A tyrosine sits on the exposed face of a β-sheet in the target, phosphonate C-P lyase from Vibrionaceae (the sequence may cover only one domain), with an arginine-rich strand and loop nearby. A 70-residue minibinder began the run lying across this sheet. Every structure and outcome here reflects how a prediction model saw the interface, and none was measured at the bench.

Target sequence: MSAPAFSRQDRQRWMKTLALASGEQLQQLWTQFPDKPDFSYLRPTESGLVQVRGRLGNTGDRFNIGDMTVTRASVVLESGLNGFAYIQGRDKTHADIAAVVDALMQSERAAATDDQILQPLVATQQAKRAAATAETLKTKVDFFTLVRGEDD

Starting binder: QETLAEIALEAAGYSAEELEEIFAEAEAEGVERVAVPAPDDEDDPDYLWAIVYEGGEYHWMLIKISDLRR

The predicted pose of the binder on its target:
């Protein structure tokens, strides 16, 4: 079994995309994905409370930053590749799909998975950022124009 | 071939020994825990990356800061 090379940053990037996806869009894309791999659970997908521990600076004492509910999914593809997902909240379907996609991104199917799953999610997320940015700029201009009367 | 521990050390600012201590303490206490490295100035201000220990391996988890409870 041969996995393509990827960096830590590559994996963080697709894990971020999967975590930020709407569960609905991810599920729709997954439903349409051809030739879904067979997989099994390394452990049952579960939701639970997780302590978030940090530290002050590089040498400070560790402390609890806060708590959050996380759904964890851990799968192994029939090929033997492991996939993991950690999704805030209780959406087990989101976590399961994200874990399988994580495993596929480590496989020879990475390019097809990126094209059919990740890039549509990236496009949606970029469109949301662009729309939010445009609305902020428009609001600033409208406010400035209204206050100053420069549109005269 | 880099291990997940080596990747976490390079990216997170924790030594392997520190990560082992954090998660050993959590296991001894019977709690679920994730570890957040010192933030990078270039990180997205709305999110933190955290290190998760599961199945003898380290993994990455994204945290939306607004969802944390203190």
């Amino acid at each position: 079994m041969s996995a393509p090379a990827f960096s830590r940053q590559d994996r963080q990037r697709w894990m971020k995309t999967l975590a930020l996806a709407s569960g609905e869009q991810l599920q729709q894309l997954w439903t349409q994905f051809p030739d879904k791999p067979d997989f099994s659970y390394l452990r049952p997908t579960e939701s639970g409370l997780v302590q978030v521990r940090g530290r002050l600076g590089n040498t400070g004492d560790r402390f609890n930053i806060g708590d959050m509910t996380v759904t964890r999914a851990s799968v192994v593809l029939e090929s033997g590749l492991n996939g993991f997902a950690y999704i805030q909240g209780r959406d087990k379907t989101h976590a399961d799909i994200a874990a399988v996609v994580d495993a596929l991104m480590q496989s020879e199917r990475a390019a097809a998975t990126d094209d059919q799953i990740l890039q549509p999610l990236v496009a949606t997320q970029q469109a949301k950022r662009a729309a939010a940015t445009a609305e902020t700029l428009k609001t600033k201009v409208d406010f400035f124009t209204l206050v100053r009367g420069e549109d005269d | 071939q880099e291990t997940l521990a080596e990747i976490a050390l390079e990216a997170a600012g924790y030594s392997a020994e520190e990560l082992e201590e954090i998660f050993a303490e959590a296991e001894a206490e019977g709690v679920e825990r994730v570890a957040v490295p010192a933030p990078d100035d270039e990180d997205d201000p709305d999110y933190l990356w955290a290190i998760v220990y599961e199945g003898g391996e380290y993994h990455w988890m994204l945290i939306k800061i607004s969802d944390l409870r203190r």

A script chose the mutations, all in the binder, and each variant was compared with the working design, the best found up to that point.

Round 1 tried Ala38Asn/Arg70Asn. Ala38 had no stable contact, while Arg70, at the binder's C-terminus, lay against target Ile65 and hydrogen-bonded to its backbone. The variant was a poorer predicted binder. Asn38 found no partner and Asn70 only grazed Ile65, perhaps being too short to replace arginine.

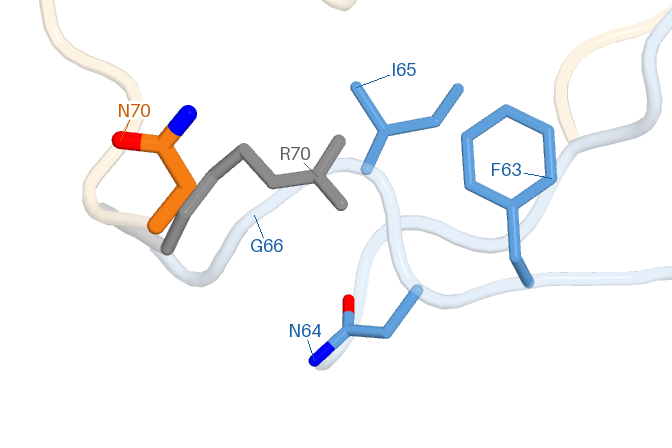
Arg70Asn near target Ile65 and Gly66, with the old side chain in gray, the new one in orange and target residues in blue. Dashes in these pictures mark polar contacts in a single prediction; a bond that most other predictions lack is treated as absent in the text.

Round 2 made Tyr53Gly/Ile63Thr. Tyr53 had brushed target Arg72, and Ile63 had packed against target Val52 and Met68. The result was a much poorer predicted binder, with no reliable pose. Glycine tends to destabilize a strand and threonine brings a hydroxyl to a nonpolar patch, so either could have been responsible.

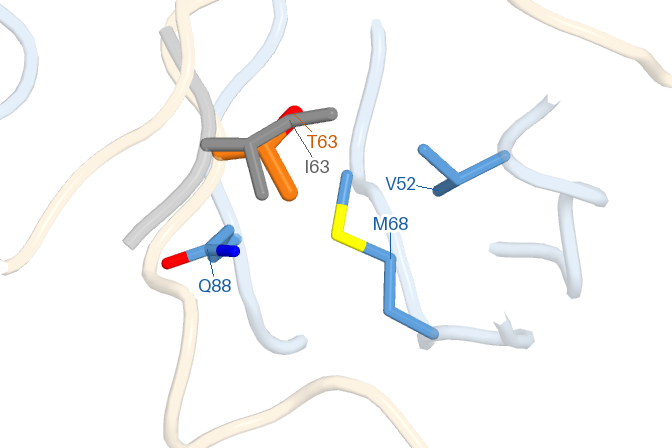
Ile63Thr with target Val52, Met68 and Gln88.

In round 3, Glu21Asn/Arg70Lys replaced a glutamate paired with target Arg62 and the arginine resting on target Ile65. This gave a poorer predicted binder. Asn21 had no lasting contact, binder Glu25 also lost its salt bridge to Arg62, and Lys70 hardly reached Ile65. Both sites may have contributed, and keeping a positive charge at position 70 did not preserve its contacts.

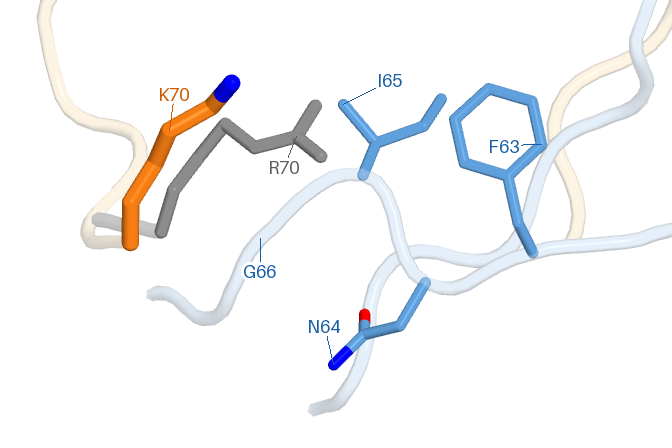
Arg70Lys beside target Phe63, Asn64, Ile65 and Gly66.

Round 4 combined Val34Gln/Ala35Asp/His59Met/Lys64Leu. Val34 had packed on target Val50 and Val52 and paired its backbone with target Gln51 and Arg53, the latter also grazed by Ala35. His59 had rested on target Phe84 and Tyr86, and the Lys64 backbone had bonded to target Gln88. A much poorer predicted binder emerged, and it could not be placed with confidence. Polar side chains in the pairing strand may have disturbed the joint between the two sheets, though the other mutations could not be excluded.

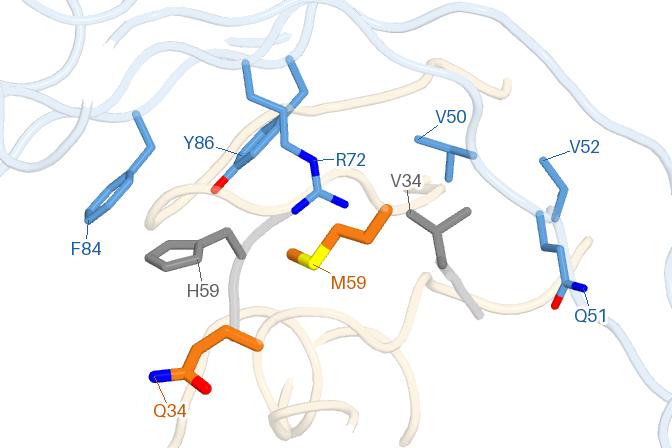
Val34Gln and His59Met, laid onto the earlier pose, with target Val50, Val52, Phe84 and Tyr86.

Round 5 tested Leu4Ile/Leu68Phe. Leu4 had no steady partner, and Leu68 sat on target Val52 and Met68. The pair made a poorer predicted binder. Ile4 remained unengaged, while Phe68 kept the old contacts and added target Ile65 and Gly66. Binder Glu25 gained a salt bridge to target Arg53, but binder Val31 and Val36 lost packing and binder Arg69 lost its backbone pairing with target Asp67. The ring may have made room for itself at its neighbours' expense.

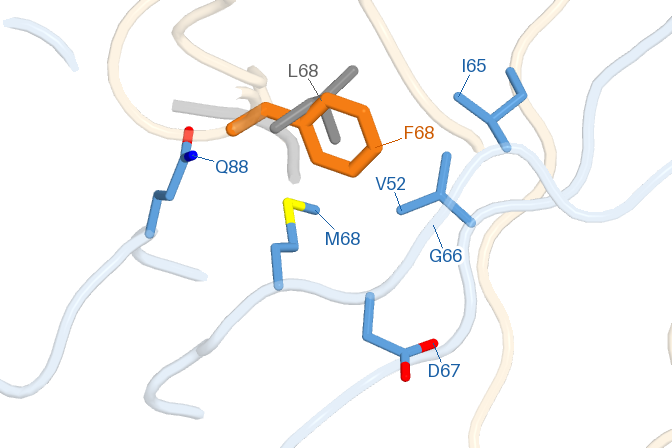
Leu68Phe among target Val52, Ile65, Gly66 and Met68.

Round 6 introduced Glu32Asn/Arg33Asn. Glu32 had packed on target Val50, paired its backbone with target Gln51 and formed a salt bridge with target Arg72. Arg33 had bonded to Gln51 and lain against target Arg53, despite their like charges. This was a much poorer predicted binder, lacking a dependable pose. Asparagine is short and a weak strand former, so the pair may have loosened the start of the pairing strand.

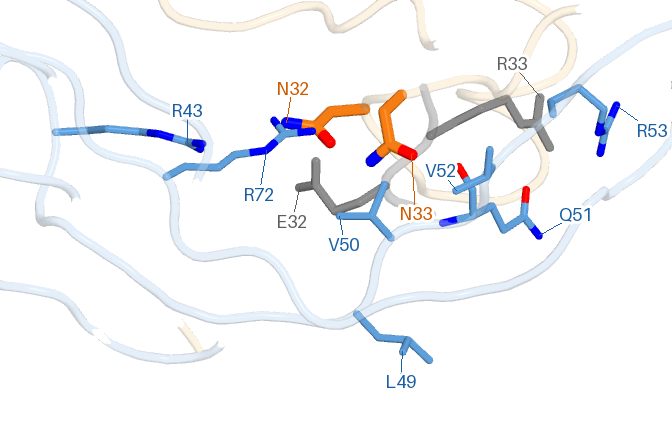
Glu32Asn and Arg33Asn, laid onto the earlier pose, near target Val50, Gln51, Arg53 and Arg72.

For round 7 the mutations were Ala28Glu/Trp49Asp/Glu54Thr/Ile63Leu. Ala28 had no regular contact, Trp49 lay on target Gln12 and Lys16, and Ile63 on target Val52 and Met68. Glu54 had a salt bridge to target Arg43 and hydrogen bonds to target Ser74 and Tyr86. The combination proved a much poorer predicted binder, with no trustworthy pose. Trading a broad indole for a small charged group was a plausible cause, but it was not tested alone.

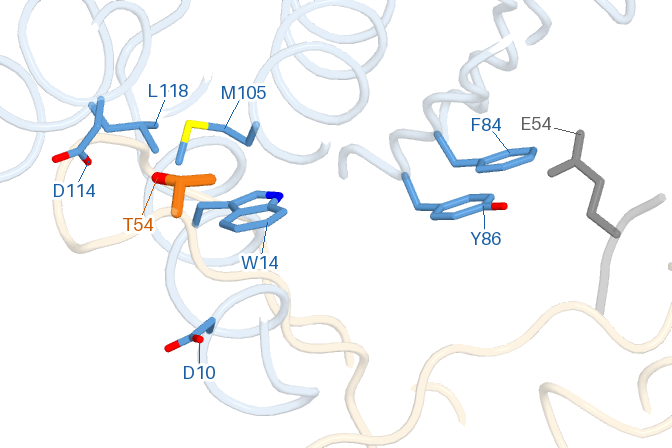
Glu54Thr, laid onto the earlier pose, with target residues including Phe84 and Tyr86.

Round 8 applied Glu25Leu/Tyr53Lys/Ile63Val/Leu68Val. Glu25 had paired with target Arg62, Tyr53 had skimmed target Arg72, and Ile63 and Leu68 had shared target Val52 and Met68. It yielded a much poorer predicted binder whose position was uncertain. Shrinking both aliphatic residues may have left their patch underfilled, while the other mutations made the binder less acidic opposite a basic surface.

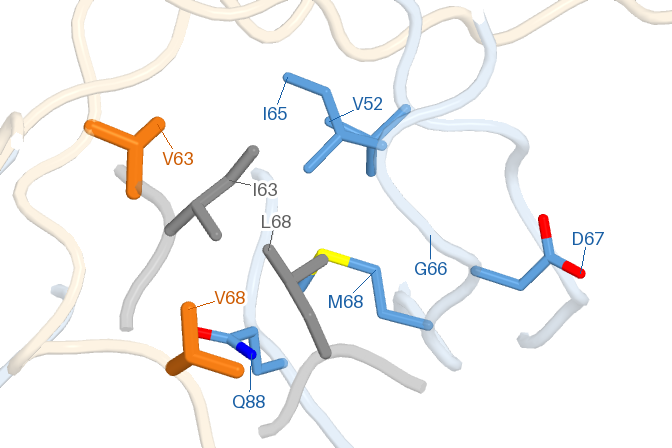
Ile63Val and Leu68Val, laid onto the earlier pose, around target Val52, Ile65 and Met68.

Round 9 brought Leu62Tyr/Asp67Glu. Leu62 had packed on target Lys16 and Leu20, and binder Asp67 had touched and hydrogen-bonded to target Gln88. The variant was a better predicted binder and became the working design. Tyr62 kept both partners, whereas Glu67 made only glancing contacts. Binder Glu2 and Glu10 gained contacts with target Arg8, although binder Glu32 lost its bridge to target Arg72 and binder Ile63 left target Val52. A tyrosine ring may cover the lysine and leucine chains well, but neither mutation was isolated.

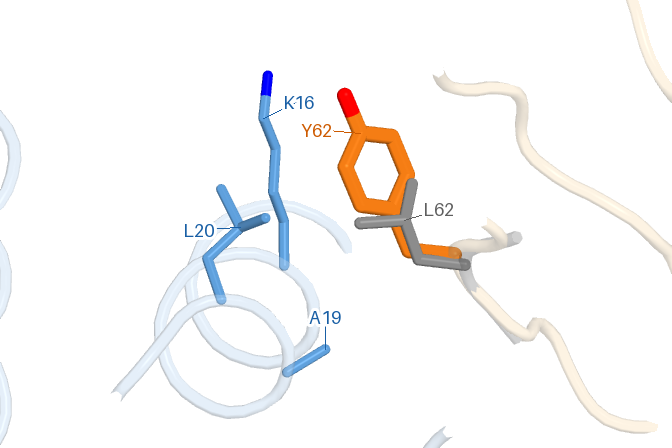
Leu62Tyr against target Lys16, Ala19 and Leu20.

Round 10 tried Glu2Arg/Val36Thr. Glu2 had formed a salt bridge with target Arg8, and Val36 had only just touched target Arg53. A much poorer predicted binder resulted. Arg2 had no stable contact, as might be expected opposite another arginine. Thr36 packed on target Val52 and paired with the Arg53 backbone, but binder Glu54 and His59 both lost hold of target Tyr86. Those distant losses may have mattered as much as the charge reversal.

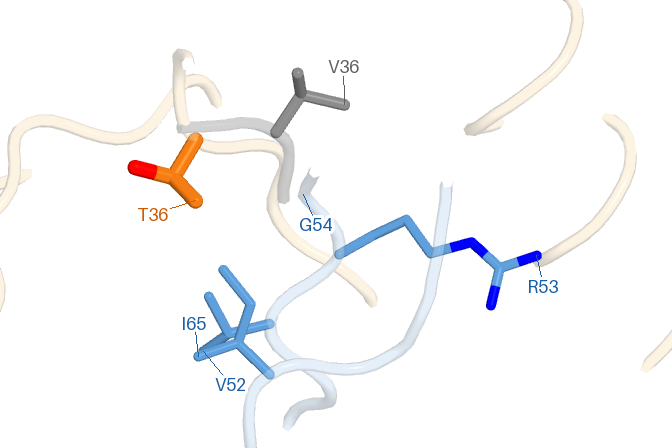
Val36Thr beside target Val52, Arg53, Gly54 and Ile65.

In round 11, Glu18Asp/Asp43Glu shortened an acid paired with target Arg55 and lengthened one with no steady partner. The variant came out a poorer predicted binder. Asp18 kept the salt bridge and added a backbone hydrogen bond to target Arg62, while Glu43 reached target Lys16. These apparent gains did not explain the outcome.

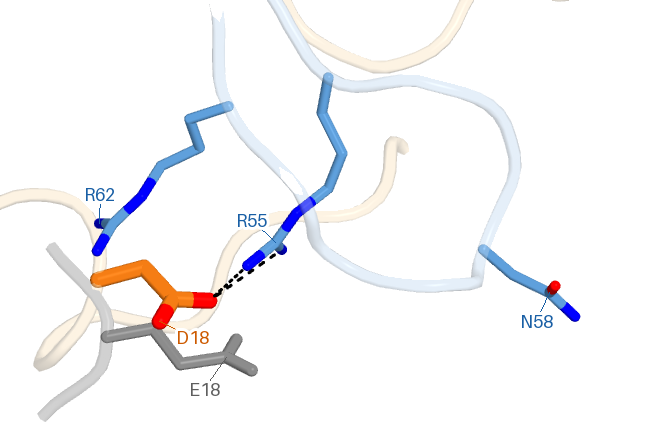
Glu18Asp with target Arg55, Asn58 and Arg62.

Round 12 made Glu10Asp/Ala38Val. Glu10 had packed and paired with target Arg8, and Ala38 had no regular contact. This produced a better predicted binder, and both mutations were carried forward. Neither new residue held a steady contact, binder Glu2 stopped packing on Arg8, and the pose shifted. The benefit may have come from that reseating, since local contacts did not account for it.

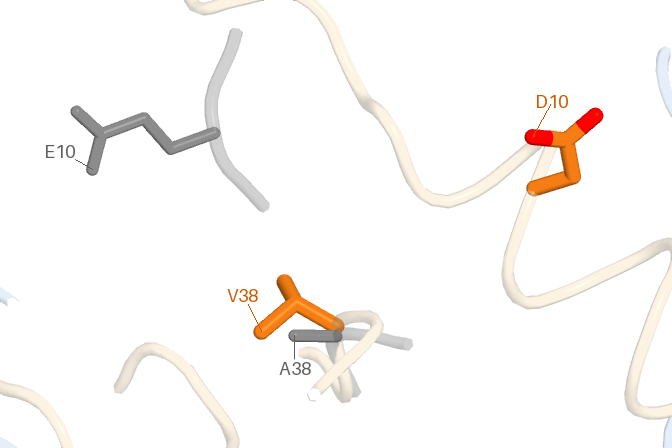
Glu10Asp and Ala38Val, with the old binder laid onto the new pose and no target residue close enough to draw.

Round 13 combined Leu9Glu/Gly13Asp/Ile63Leu/Leu68Ile. Leu9 and Gly13 had been unengaged, Ile63 lay on target Met68, and Leu68 touched target Val52, Gly66, Asp67, Met68 and Phe143. The set gave a better predicted binder and became the working design. Glu9 bridged to target Arg8, and Asp13 made a backbone hydrogen bond to target Arg55. Leu63 stayed on Met68, while Ile68 traded Asp67 and Met68 for target Ile65. Binder Pro39 and Asp43 also reached target Phe144 and Arg129. Extra acids probably suited the basic surface, though credit could not be divided. Leucine at 63 was evidently tolerated here, making it a less likely culprit in round 7.

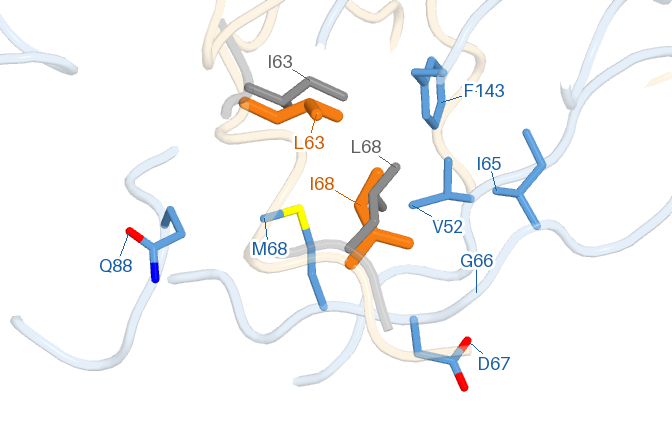
Ile63Leu and Leu68Ile with target Val52, Ile65, Met68 and Phe143.

Round 14 tested Ala26Ser/Pro37Met/Tyr47Asp/Met61Tyr. Ala26 had grazed target Arg53, and Pro37 had packed on target Val52 and Phe143. Tyr47 had rested on target Leu20 with a backbone bond to target Lys140, and Met61 had spanned target Val70, Tyr86 and Gln88. The outcome was a much poorer predicted binder. Ser26 bonded to Arg53 and Met37 paired with its backbone, but Met37 left Phe143, Asp47 lost its partners and Tyr61 lost Gln88. Binder Pro39 and Asp40 also released target Phe144 and Lys140, suggesting a weakened grip on the target's C-terminal helix.

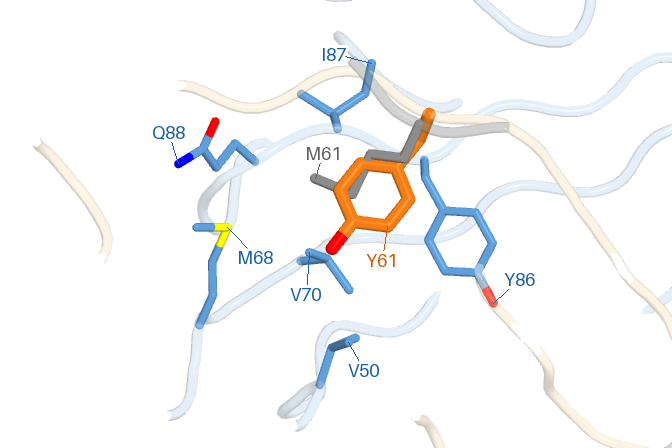
Met61Tyr among target Met68, Val70, Tyr86 and Gln88.

Round 15 introduced Glu18Phe/Ala26Ser/Leu48Phe/Met61Tyr. Glu18 had paired with target Arg55, Leu48 had packed on target Phe143 and Phe144, and Ala26 and Met61 sat as before. Together they made a poorer predicted binder. Phe18 lay on Arg55 without a salt bridge, Ser26 merely brushed target Arg53, and Phe48 kept both partners. Tyr61 retained only target Tyr86. The lost charge pair may have hurt, and a rigid ring at 61 again seemed to fit less well than flexible methionine.

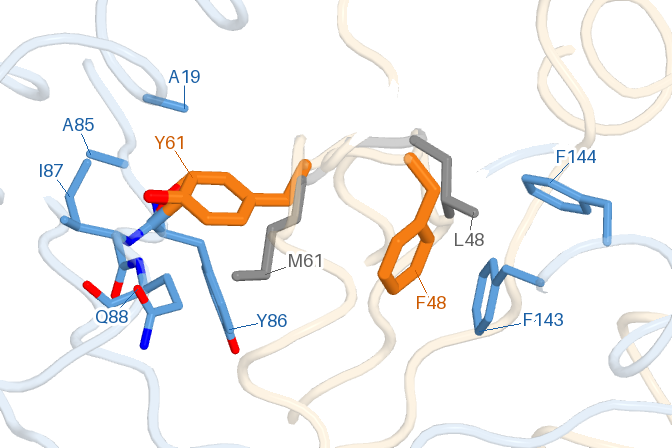
Leu48Phe and Met61Tyr with target Tyr86, Gln88, Phe143 and Phe144.

In round 16 came Pro37Met/Asp46Ser/Val52Leu/Tyr62Arg. Pro37 had touched target Val52 and Phe143, Asp46 nothing steadily, binder Val52 target Tyr86, and Tyr62 target Lys16 and Leu20. This variant was a much poorer predicted binder. Ser46 stayed unengaged, Leu52 added target Val50, and Arg62 kept its packing but put positive charge beside Lys16. Met37 again left Phe143, and binder Pro39 and Asp40 lost the same contacts as in round 14. That repetition suggested that proline at 37 holds the following loop against the target.

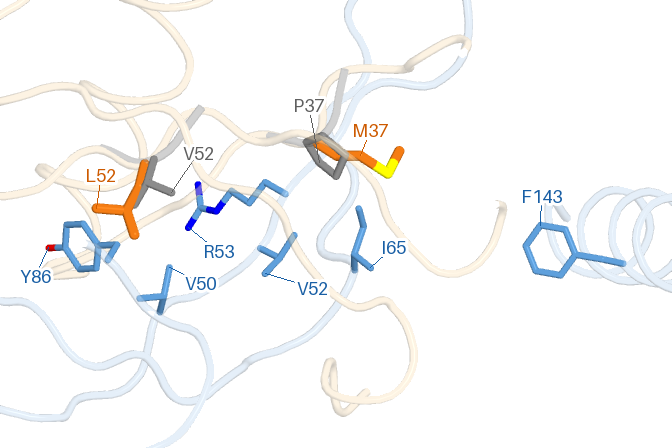
Pro37Met and Val52Leu near target Val50, Val52, Tyr86 and Phe143.

Round 17 applied Asp10Ile/Arg33Asp/Glu54Thr/Ile65Leu. Asp10 had engaged target Arg8 and Gln9, and Arg33 had bridged to target Glu46 while contacting target Leu49, Val50 and Gln51. Glu54 had bonded to target Arg72 and Tyr86, and binder Ile65 had packed on target Thr139, Lys140 and Phe143. The variant was a poorer predicted binder. Asp33 swapped Glu46 for Arg72, and Thr54 hydrogen-bonded to Arg72 and target Arg43. Ile10 only packed on Arg8, Leu65 lost its contacts, and binder Glu9 and Asp44 lost salt bridges. These losses probably outweighed the new bonds.

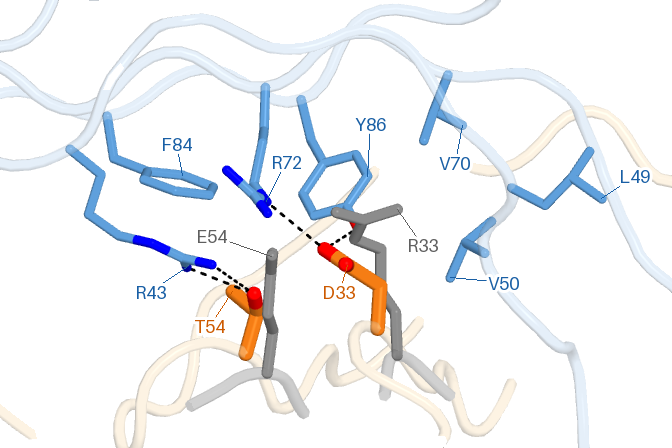
Arg33Asp and Glu54Thr with target Arg43, Val50, Arg72 and Tyr86.

The best design overall came from round 13 and carried Leu9Glu/Glu10Asp/Gly13Asp/Ala38Val/Leu62Tyr/Ile63Leu/Asp67Glu/Leu68Ile. It was a much better predicted binder than the start, with a confidently modelled interface.

Final binder: QETLAEIAEDAADYSAEELEEIFAEAEAEGVERVAVPVPDDEDDPDYLWAIVYEGGEYHWMYLKISEIRR

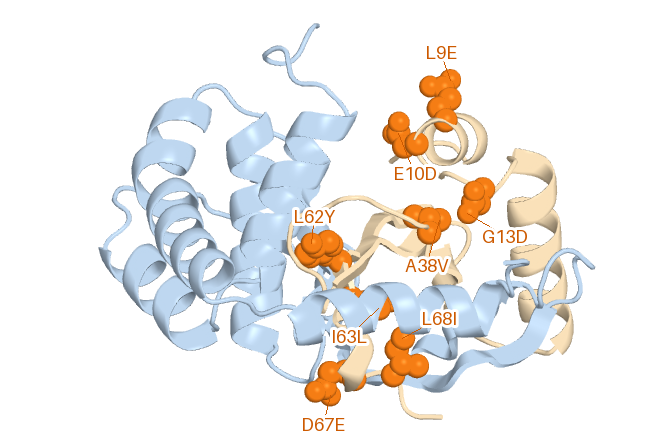
The final complex, with the target in pale blue, the binder in pale orange and side chains that differ from the start as orange spheres.

Mutations always came in groups, so the preferences at single positions remained inferences. The predictions favored a binder strand, at residues 33 to 35, pairing with the backbone of target Gln51 and Arg53. Around it they favored nonpolar cover: binder Val52, His59 and Met61 on target Tyr86, medium aliphatics at binder 63 and 68 on target Met68 and Val52, and binder Pro37, Pro39, Leu48 and Ile65 on target Phe143 and Phe144. Aromatics at binder 47, 49 and 62 suited target Gln12, Lys16 and Leu20. At the rim, they favored acids at binder 9 and 10 for target Arg8, 18 for Arg55, 21 and 25 for Arg62, and 40 to 44 for Lys16, Arg129 and Lys140.

The predictions disfavored variants with new positive charge near target Arg8 or Lys16, asparagines at the start of the pairing strand, methionine in place of binder Pro37, rings at binder 61 or 68, or aspartate in place of the aromatics at binder 47 and 49. A new local contact was often a poor guide when contacts elsewhere were lost with it.